Client: My target is a bulb-type lectin domain-containing protein from Kitasatospora, possibly a single domain of it: MKNRIARTIRATVGVASVALAAALIPAGSASASANSFPYPNCSYDAGGFYFQHNNGVLMPGAAACTDKYELTLQNDGNLVLYNSSGSAIWSSQTWGHTPGSAFMQSDGNFVLYDNNHNALWSTSTWGNSGAWFFFQPDGNLVVYTGGNQFDPSGPIWSTGTYGK

The starting binder is a nanobody: EVQLVESGGGLVQPGGSLRLSCAASGRTFRDPLMGWFRQAPGKGRELVASIGGNPRQTYYPDSVEGRFTISRDNAKRMVYLQMNSLRAEDTAVYYCAARVLGDGGGLEYYWGQGTQVTVSS

A model of the two together, with the target as the first chain:
């Protein structure tokens, strides 16, 4: 139900998927794979995207993609995960807001803010200093308390969207 | 198959600096996750820096944060580790590693031979 709303709002936002300053792919690299992502001008990393308290911010209109999945902070305020067929497989259900940014805080909470710095949604993982958010190549979004991208450990939150 | 060859290790005094290099050759993969691990005698291998296909995506554990900097040059297939303010506890063999998605859909890991870093007065 909410996926239909997210798709409708995404369609009206347009394609202002502009140069993402912090996540831009180097000019010499191929940026897209063959798929039906709603935001095909995404910042690409086959290894996924990780957000630490001092690194990584998803800005309004920004899209991050792997070979098979795309995570987008849409200008309608919804944070949406799409598969390679263009289907929304998860969202924060925060459409109808002007987004500010999404990032990992030092308290271990991954938070989506509006443009007035009001929290719209979070993983509710506060109290876990050092936790980090991983947009995995397998399509899962996970907050880990430990480990690293080679060997993540201590999962405390996930979307459960592996392989969808 | 990917081959990784590290260089730049050596003996350095506490407070000194070293720059490690990792040259990748063989089969090419699009922008793999790359990292530097270290292993002191009798200890497990630990990650000290990683860098995604997007060079702005870096990770450091607290033990090296602010002292070590990883970077990459994808056109030259090189990965670098700048190590500053070195301490005796940084003494280890340092390994370059790559993680790629293999043809069968599983993750494949490649390791270099290691380069020795010794911090001693």

How does it sit?

Consultant: Every structure and binding effect here is computed from modelled interfaces, not measured. Numbering runs sequentially along each chain, without an antibody scheme.

The binder surrounds target Phe150 with Leu33 from CDR1, framework Phe37 and Leu47, and Ala97, Arg99 and Tyr109 from CDR3. CDR2 hydrogen-bonds to target Asp45, Gly48, Tyr50, Asn55 and Gln149, often through backbone atoms.

Client: What does Y59L do in the first round?

Consultant: Binder Tyr59, in CDR2, lies against target Tyr50 and Gln52. The predicted effect is negative. The variant cannot be placed reliably, but leucine may be a poor substitute for a broad aromatic ring.

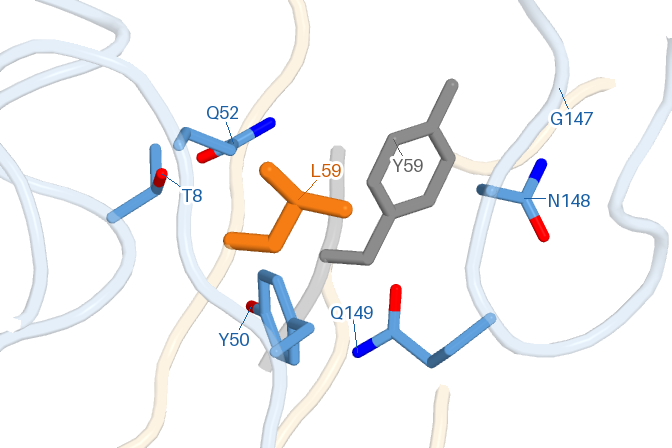
Y59L near target Tyr50 and Gln52, with the old side chain gray, the new one orange and target residues blue. Only one of the repeated predictions is pictured each time, with dashes for its possible hydrogen bonds; a bond that most other predictions lack is treated as absent in the text.

Client: What about R30W?

Consultant: Binder Arg30, in CDR1, rests against target Tyr44. With tryptophan, the design is expected to be a much weaker binder. No dependable pose emerges; perhaps the rigid rings cannot fit where a flexible chain does.

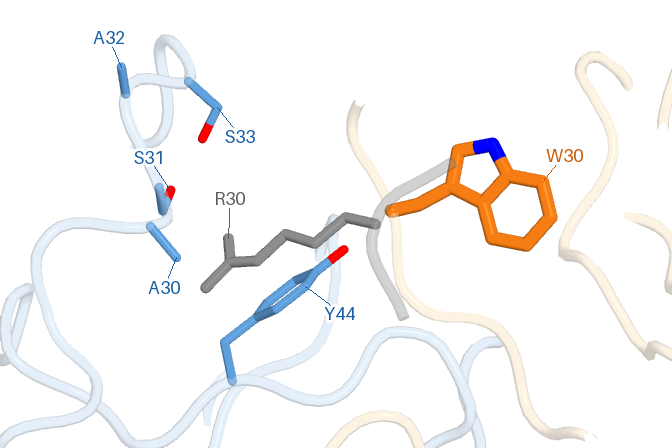
R30W beside target Ser33 and Tyr44.

Client: And R30I, at that same Tyr44 contact?

Consultant: The predicted effect is negative, and the placement uncertain. Isoleucine is short and branched, so it may lack arginine's reach.

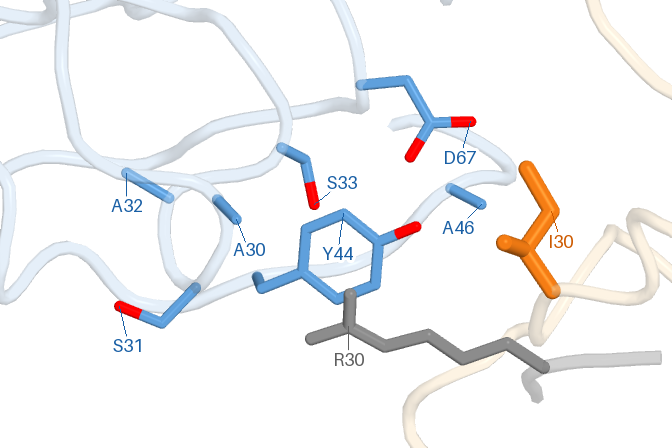
R30I with target Tyr44, Ala46 and Asp67.

Client: What if R30E reverses the charge beside Tyr44?

Consultant: A weaker binder is expected, again without a settled pose. Aromatic, aliphatic and acidic replacements all lose, suggesting that arginine's length, positive charge or both matter.

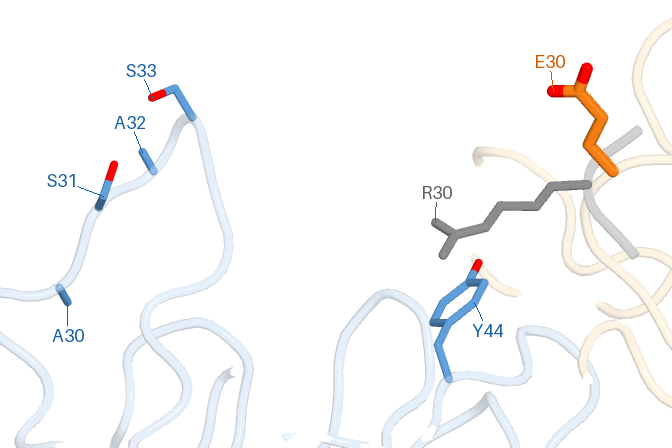
R30E near target Ser31 and Tyr44.

Client: How does R99Y fare in CDR3?

Consultant: Binder Arg99 hydrogen-bonds to the backbone of target Gly47 and Gln149 and leans on Phe150. The predicted effect is strongly negative. New contacts are unclear, but tyrosine probably cannot replace a guanidinium group that donates hydrogen bonds in several directions.

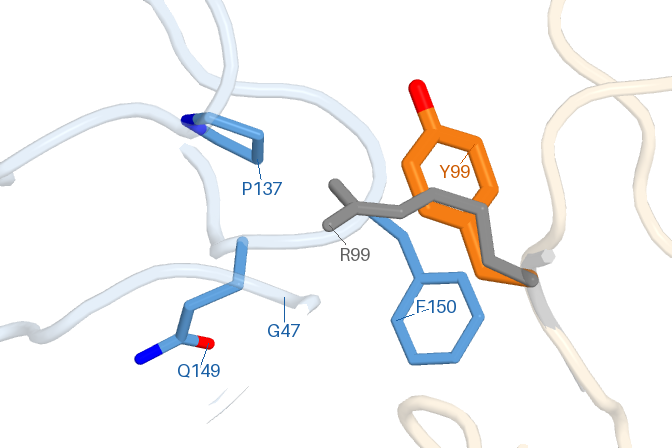
R99Y overlaid on the earlier pose, with target Gly47, Gln149 and Phe150.

Client: And T58E in CDR2?

Consultant: The backbone of binder Thr58 hydrogen-bonds to target Tyr50 and Asn55. This variant is expected to bind much more weakly, and has no trustworthy pose. Glutamate has the same backbone atoms, so threonine's branched side chain may help hold them in position.

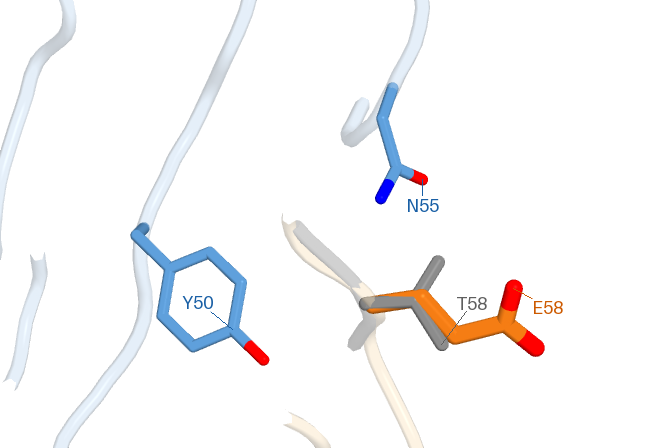
T58E overlaid on the earlier pose, with target Tyr50 and Asn55.

Client: What happens with I51Y?

Consultant: Binder Ile51, also in CDR2, makes no consistent target contact. The predicted effect is strongly negative, with the placement unresolved. Contacts do not explain this; a larger ring might disturb the packing beneath the loop.

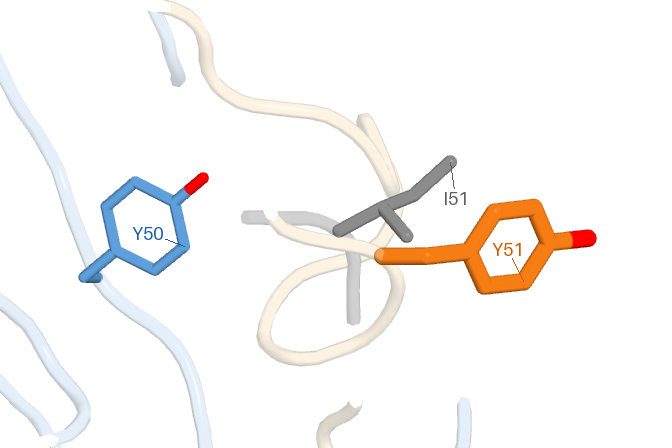
I51Y with target Tyr50.

Client: What about adding a methyl group with G35A?

Consultant: Binder Gly35, in CDR1, only grazes target Phe150. Alanine is expected to make a weaker binder. The pose is uncertain, though the methyl could crowd the space around that ring.

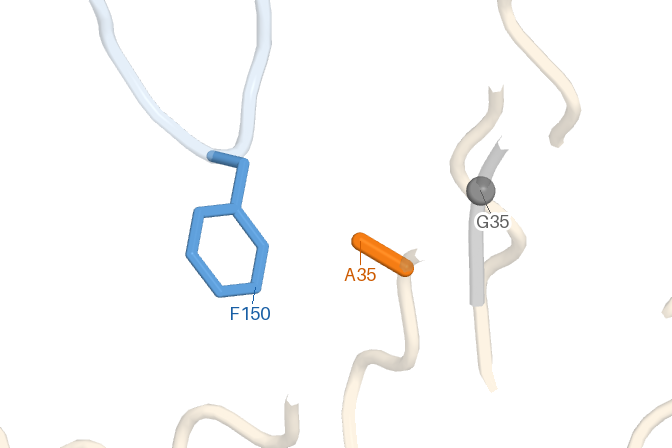
G35A beside target Phe150.

Client: And nearby L33V?

Consultant: Binder Leu33 presses against target Gln149 and Phe150. Here the predicted effect is negative. There is no firm arrangement to inspect, but the shorter valine may fail to reach them.

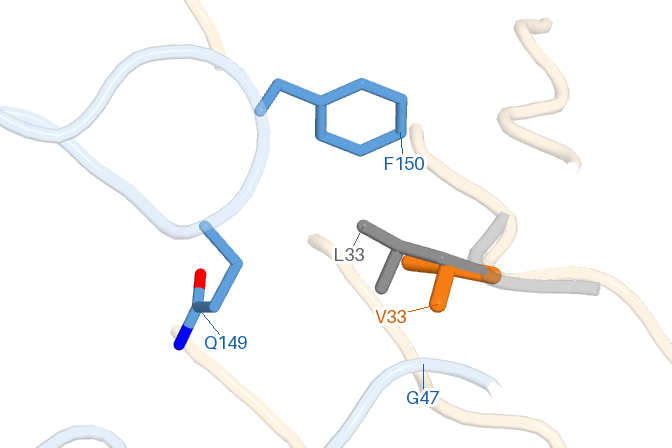
L33V overlaid on the earlier pose, with target Gln149 and Phe150.

Client: What does G53A do?

Consultant: Binder Gly53, in CDR2, hydrogen-bonds through its backbone to target Asp45. A much weaker binder is expected, with no clear placement. The turn may need backbone angles that glycine adopts more easily than alanine.

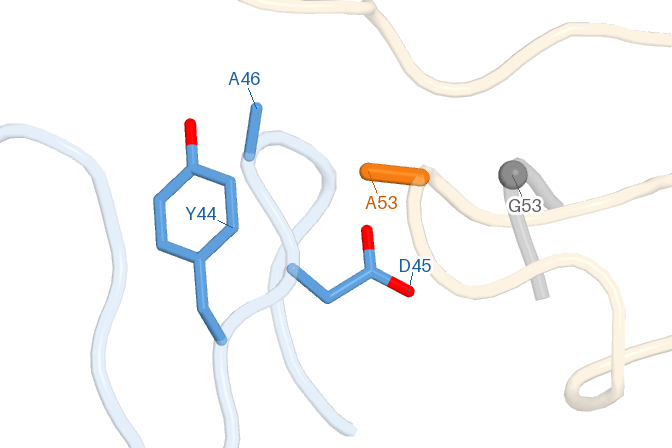
G53A near target Tyr44, Asp45 and Ala46.

Client: How about L107Y?

Consultant: The incumbent, our best design so far, is still the starting one, where CDR3 Leu107 has no stable target contact. The variant is expected to be a stronger binder and becomes the incumbent. Tyr107 meets target Pro137 and Asp138, plausibly because aromatic rings sit well against proline. The pose shifts, and binder Thr58, Tyr59 and Ala97 lose their respective contacts with target Asn55, Gln52 and Phe150.

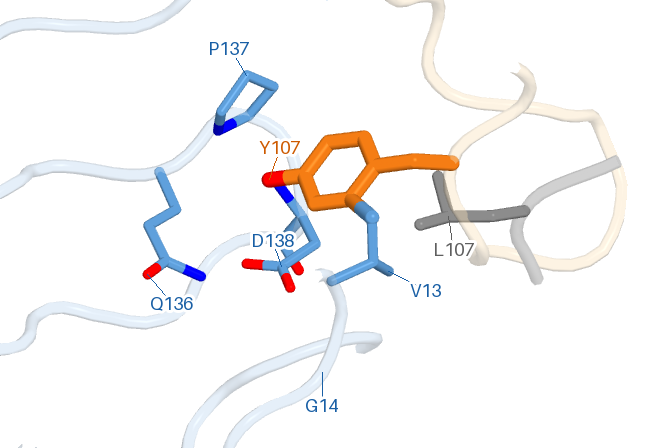
L107Y beside target Pro137 and Asp138.

Client: With Tyr107 carried forward, what does G52Y do?

Consultant: Binder Gly52, in CDR2, lightly brushes target Asp45. The predicted effect is strongly negative. The variant finds no reliable pose, and I suspect there is too little room for a ring where this loop approaches the target.

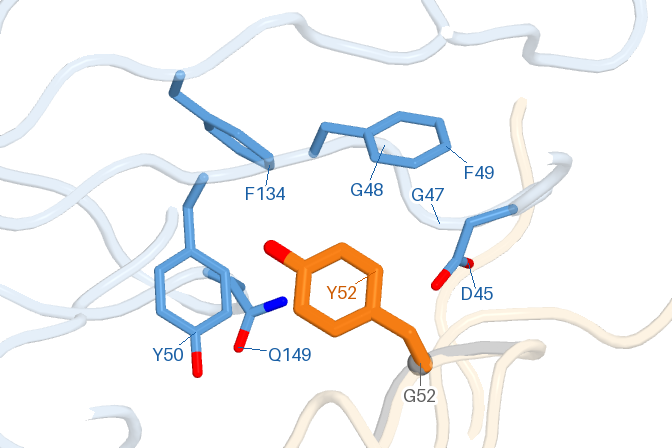
G52Y overlaid on the earlier pose, with target Asp45, Gly48 and Phe49.

Client: And N54L in the same loop?

Consultant: In the incumbent, Asn54 makes a backbone hydrogen bond to target Asp45. The predicted effect is neutral, so the edit is not kept. Leucine preserves that bond and lies against target Tyr44, Asp45 and Phe49, added contact that brings no evident benefit.

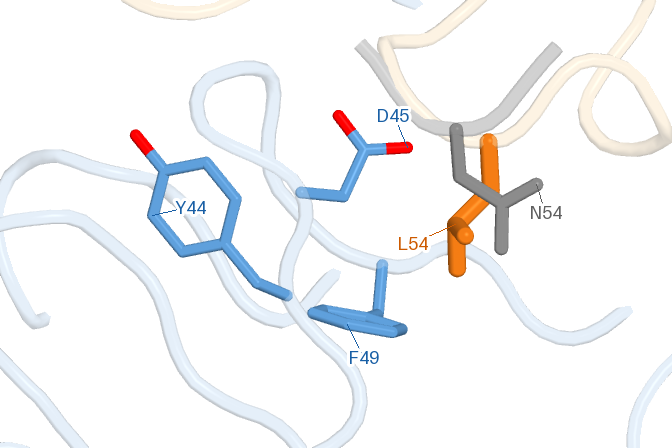
N54L among target Tyr44, Asp45 and Phe49.

Client: What about M34I?

Consultant: Binder Met34, in CDR1, has only marginal contact with target Phe150. Binding is expected to be about unchanged, and the incumbent stays. Isoleucine is just as peripheral, which may explain the result, although binder Tyr109 gains a hydrogen bond to the Phe150 backbone.

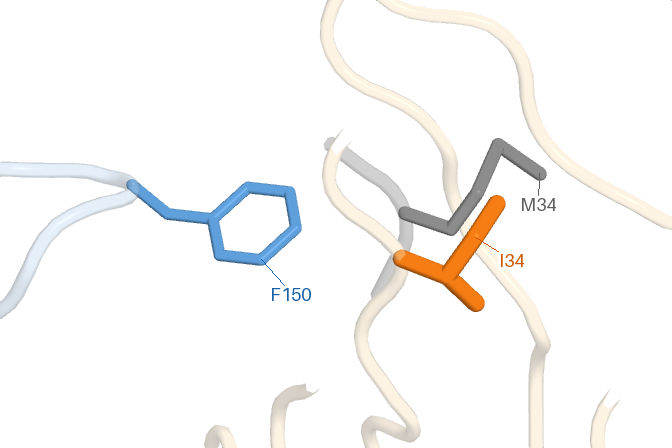
M34I with target Phe150.

Client: How does L101Y fare?

Consultant: In the incumbent, CDR3 Leu101 touches target Lys68, Pro137 and Asp138. The predicted effect is positive, making L101Y/L107Y the incumbent. Tyr101 keeps the Pro137 and Asp138 contacts but not Lys68. Elsewhere, binder Arg30 gains a salt bridge to target Asp67, binder Ala97 returns to Phe150, and binder Tyr109 hydrogen-bonds to that residue's backbone. The benefit may come from better seating of the whole interface.

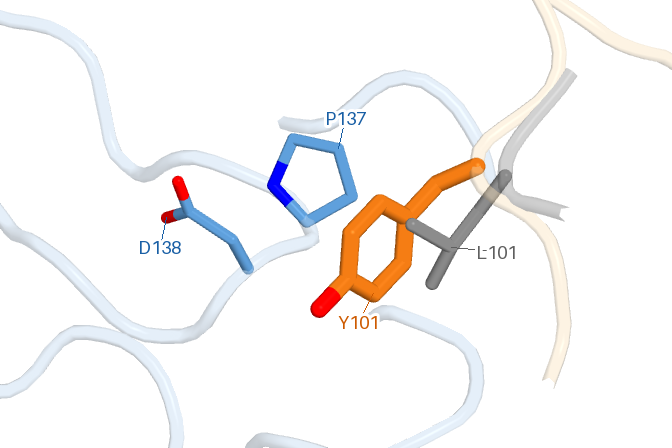
L101Y with target Pro137 and Asp138, the old binder overlaid on the new pose.

Client: What does N54Q do on that background?

Consultant: Binder Asn54 now rests against target Asp45 as well as making its backbone hydrogen bond. With glutamine, a much weaker binder is expected, and the pose is unresolved. Leucine branches at the same point as asparagine, whereas glutamine carries its amide one carbon farther out, which may fit badly. The differing backgrounds make that comparison tentative.

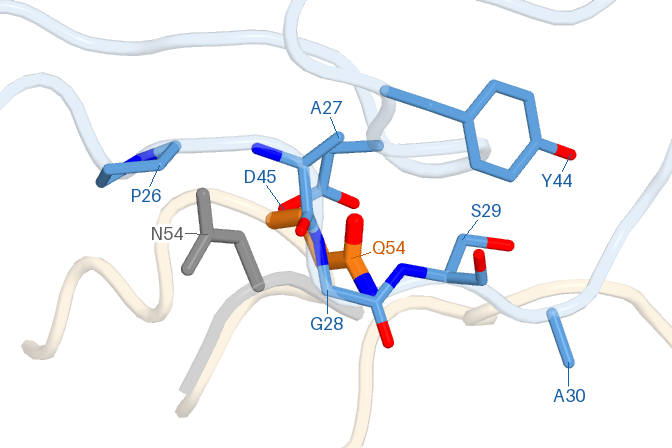
N54Q overlaid on the earlier pose, with target Tyr44 and Asp45.

Client: And Y109D?

Consultant: Binder Tyr109, in CDR3, lies against target Phe150 and hydrogen-bonds to its backbone. The predicted effect is strongly positive, and the edit joins the incumbent.

Asp109 itself makes no persistent target contact, but the pose shifts. Binder Thr58 gains a backbone hydrogen bond to target Gln52, and binder Arg99 bonds to the Phe150 backbone. Binder Tyr101 trades target Asp138 for Ala46, while binder Tyr107 leaves Pro137. Removing the ring may let its neighbours settle better, though this round cannot separate size from charge.

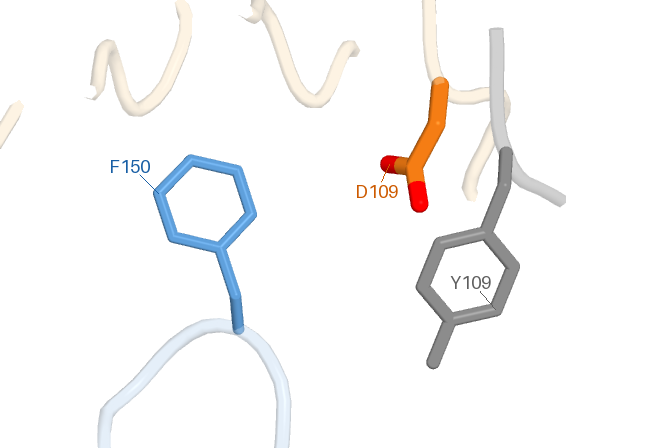
Y109D with target Phe150.

Client: Which design is best overall?

Consultant: L101Y/L107Y/Y109D, which has a confidently modelled interface and is expected to be a much stronger binder than the start: EVQLVESGGGLVQPGGSLRLSCAASGRTFRDPLMGWFRQAPGKGRELVASIGGNPRQTYYPDSVEGRFTISRDNAKRMVYLQMNSLRAEDTAVYYCAARVYGDGGGYEDYWGQGTQVTVSS

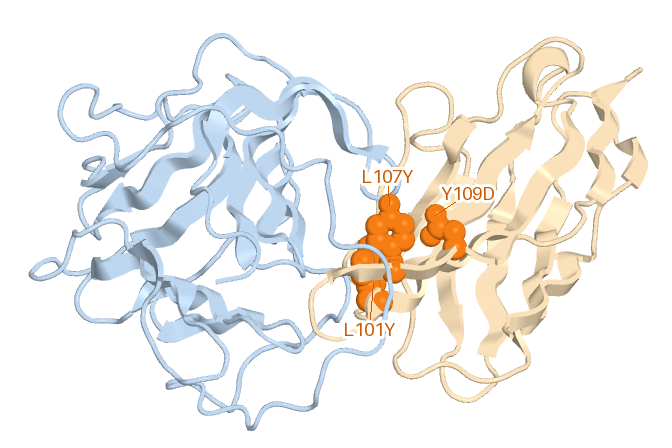
The whole final complex, with the target pale blue, the binder pale orange and the side chains of L101Y/L107Y/Y109D as orange spheres.

Client: So what does this target want from a binder?

Consultant: The predictions favor a largely hydrophobic pocket for target Phe150, lined by binder Leu33, Phe37, Leu47 and Ser50, with Arg99 both touching the ring and bonding to the target backbone. They also favor CDR2 as it began: Gly53, Asn54 and Gln57 bond to target Asp45, Thr58 bonds to target Gln52 and Asn55, and aromatic Tyr59 ends up against target Asn148 and Gln149. At binder position 30, long, positive arginine suits target Tyr44 and Asp67.

The predicted gains all lie in CDR3: tyrosine at 101 against target Ala46, Gly47 and Pro137, tyrosine at 107, and small, acidic aspartate at 109. Tyr107 helps when introduced but is not among the final contacts, so its continuing value is uncertain.

The predictions argue against enlarging binder glycines 35, 52 and 53, shortening Leu33, or putting tyrosine at 51 or 99, glutamine at 54, glutamate at 58 or leucine at 59. They also disfavor every replacement tried for Arg30.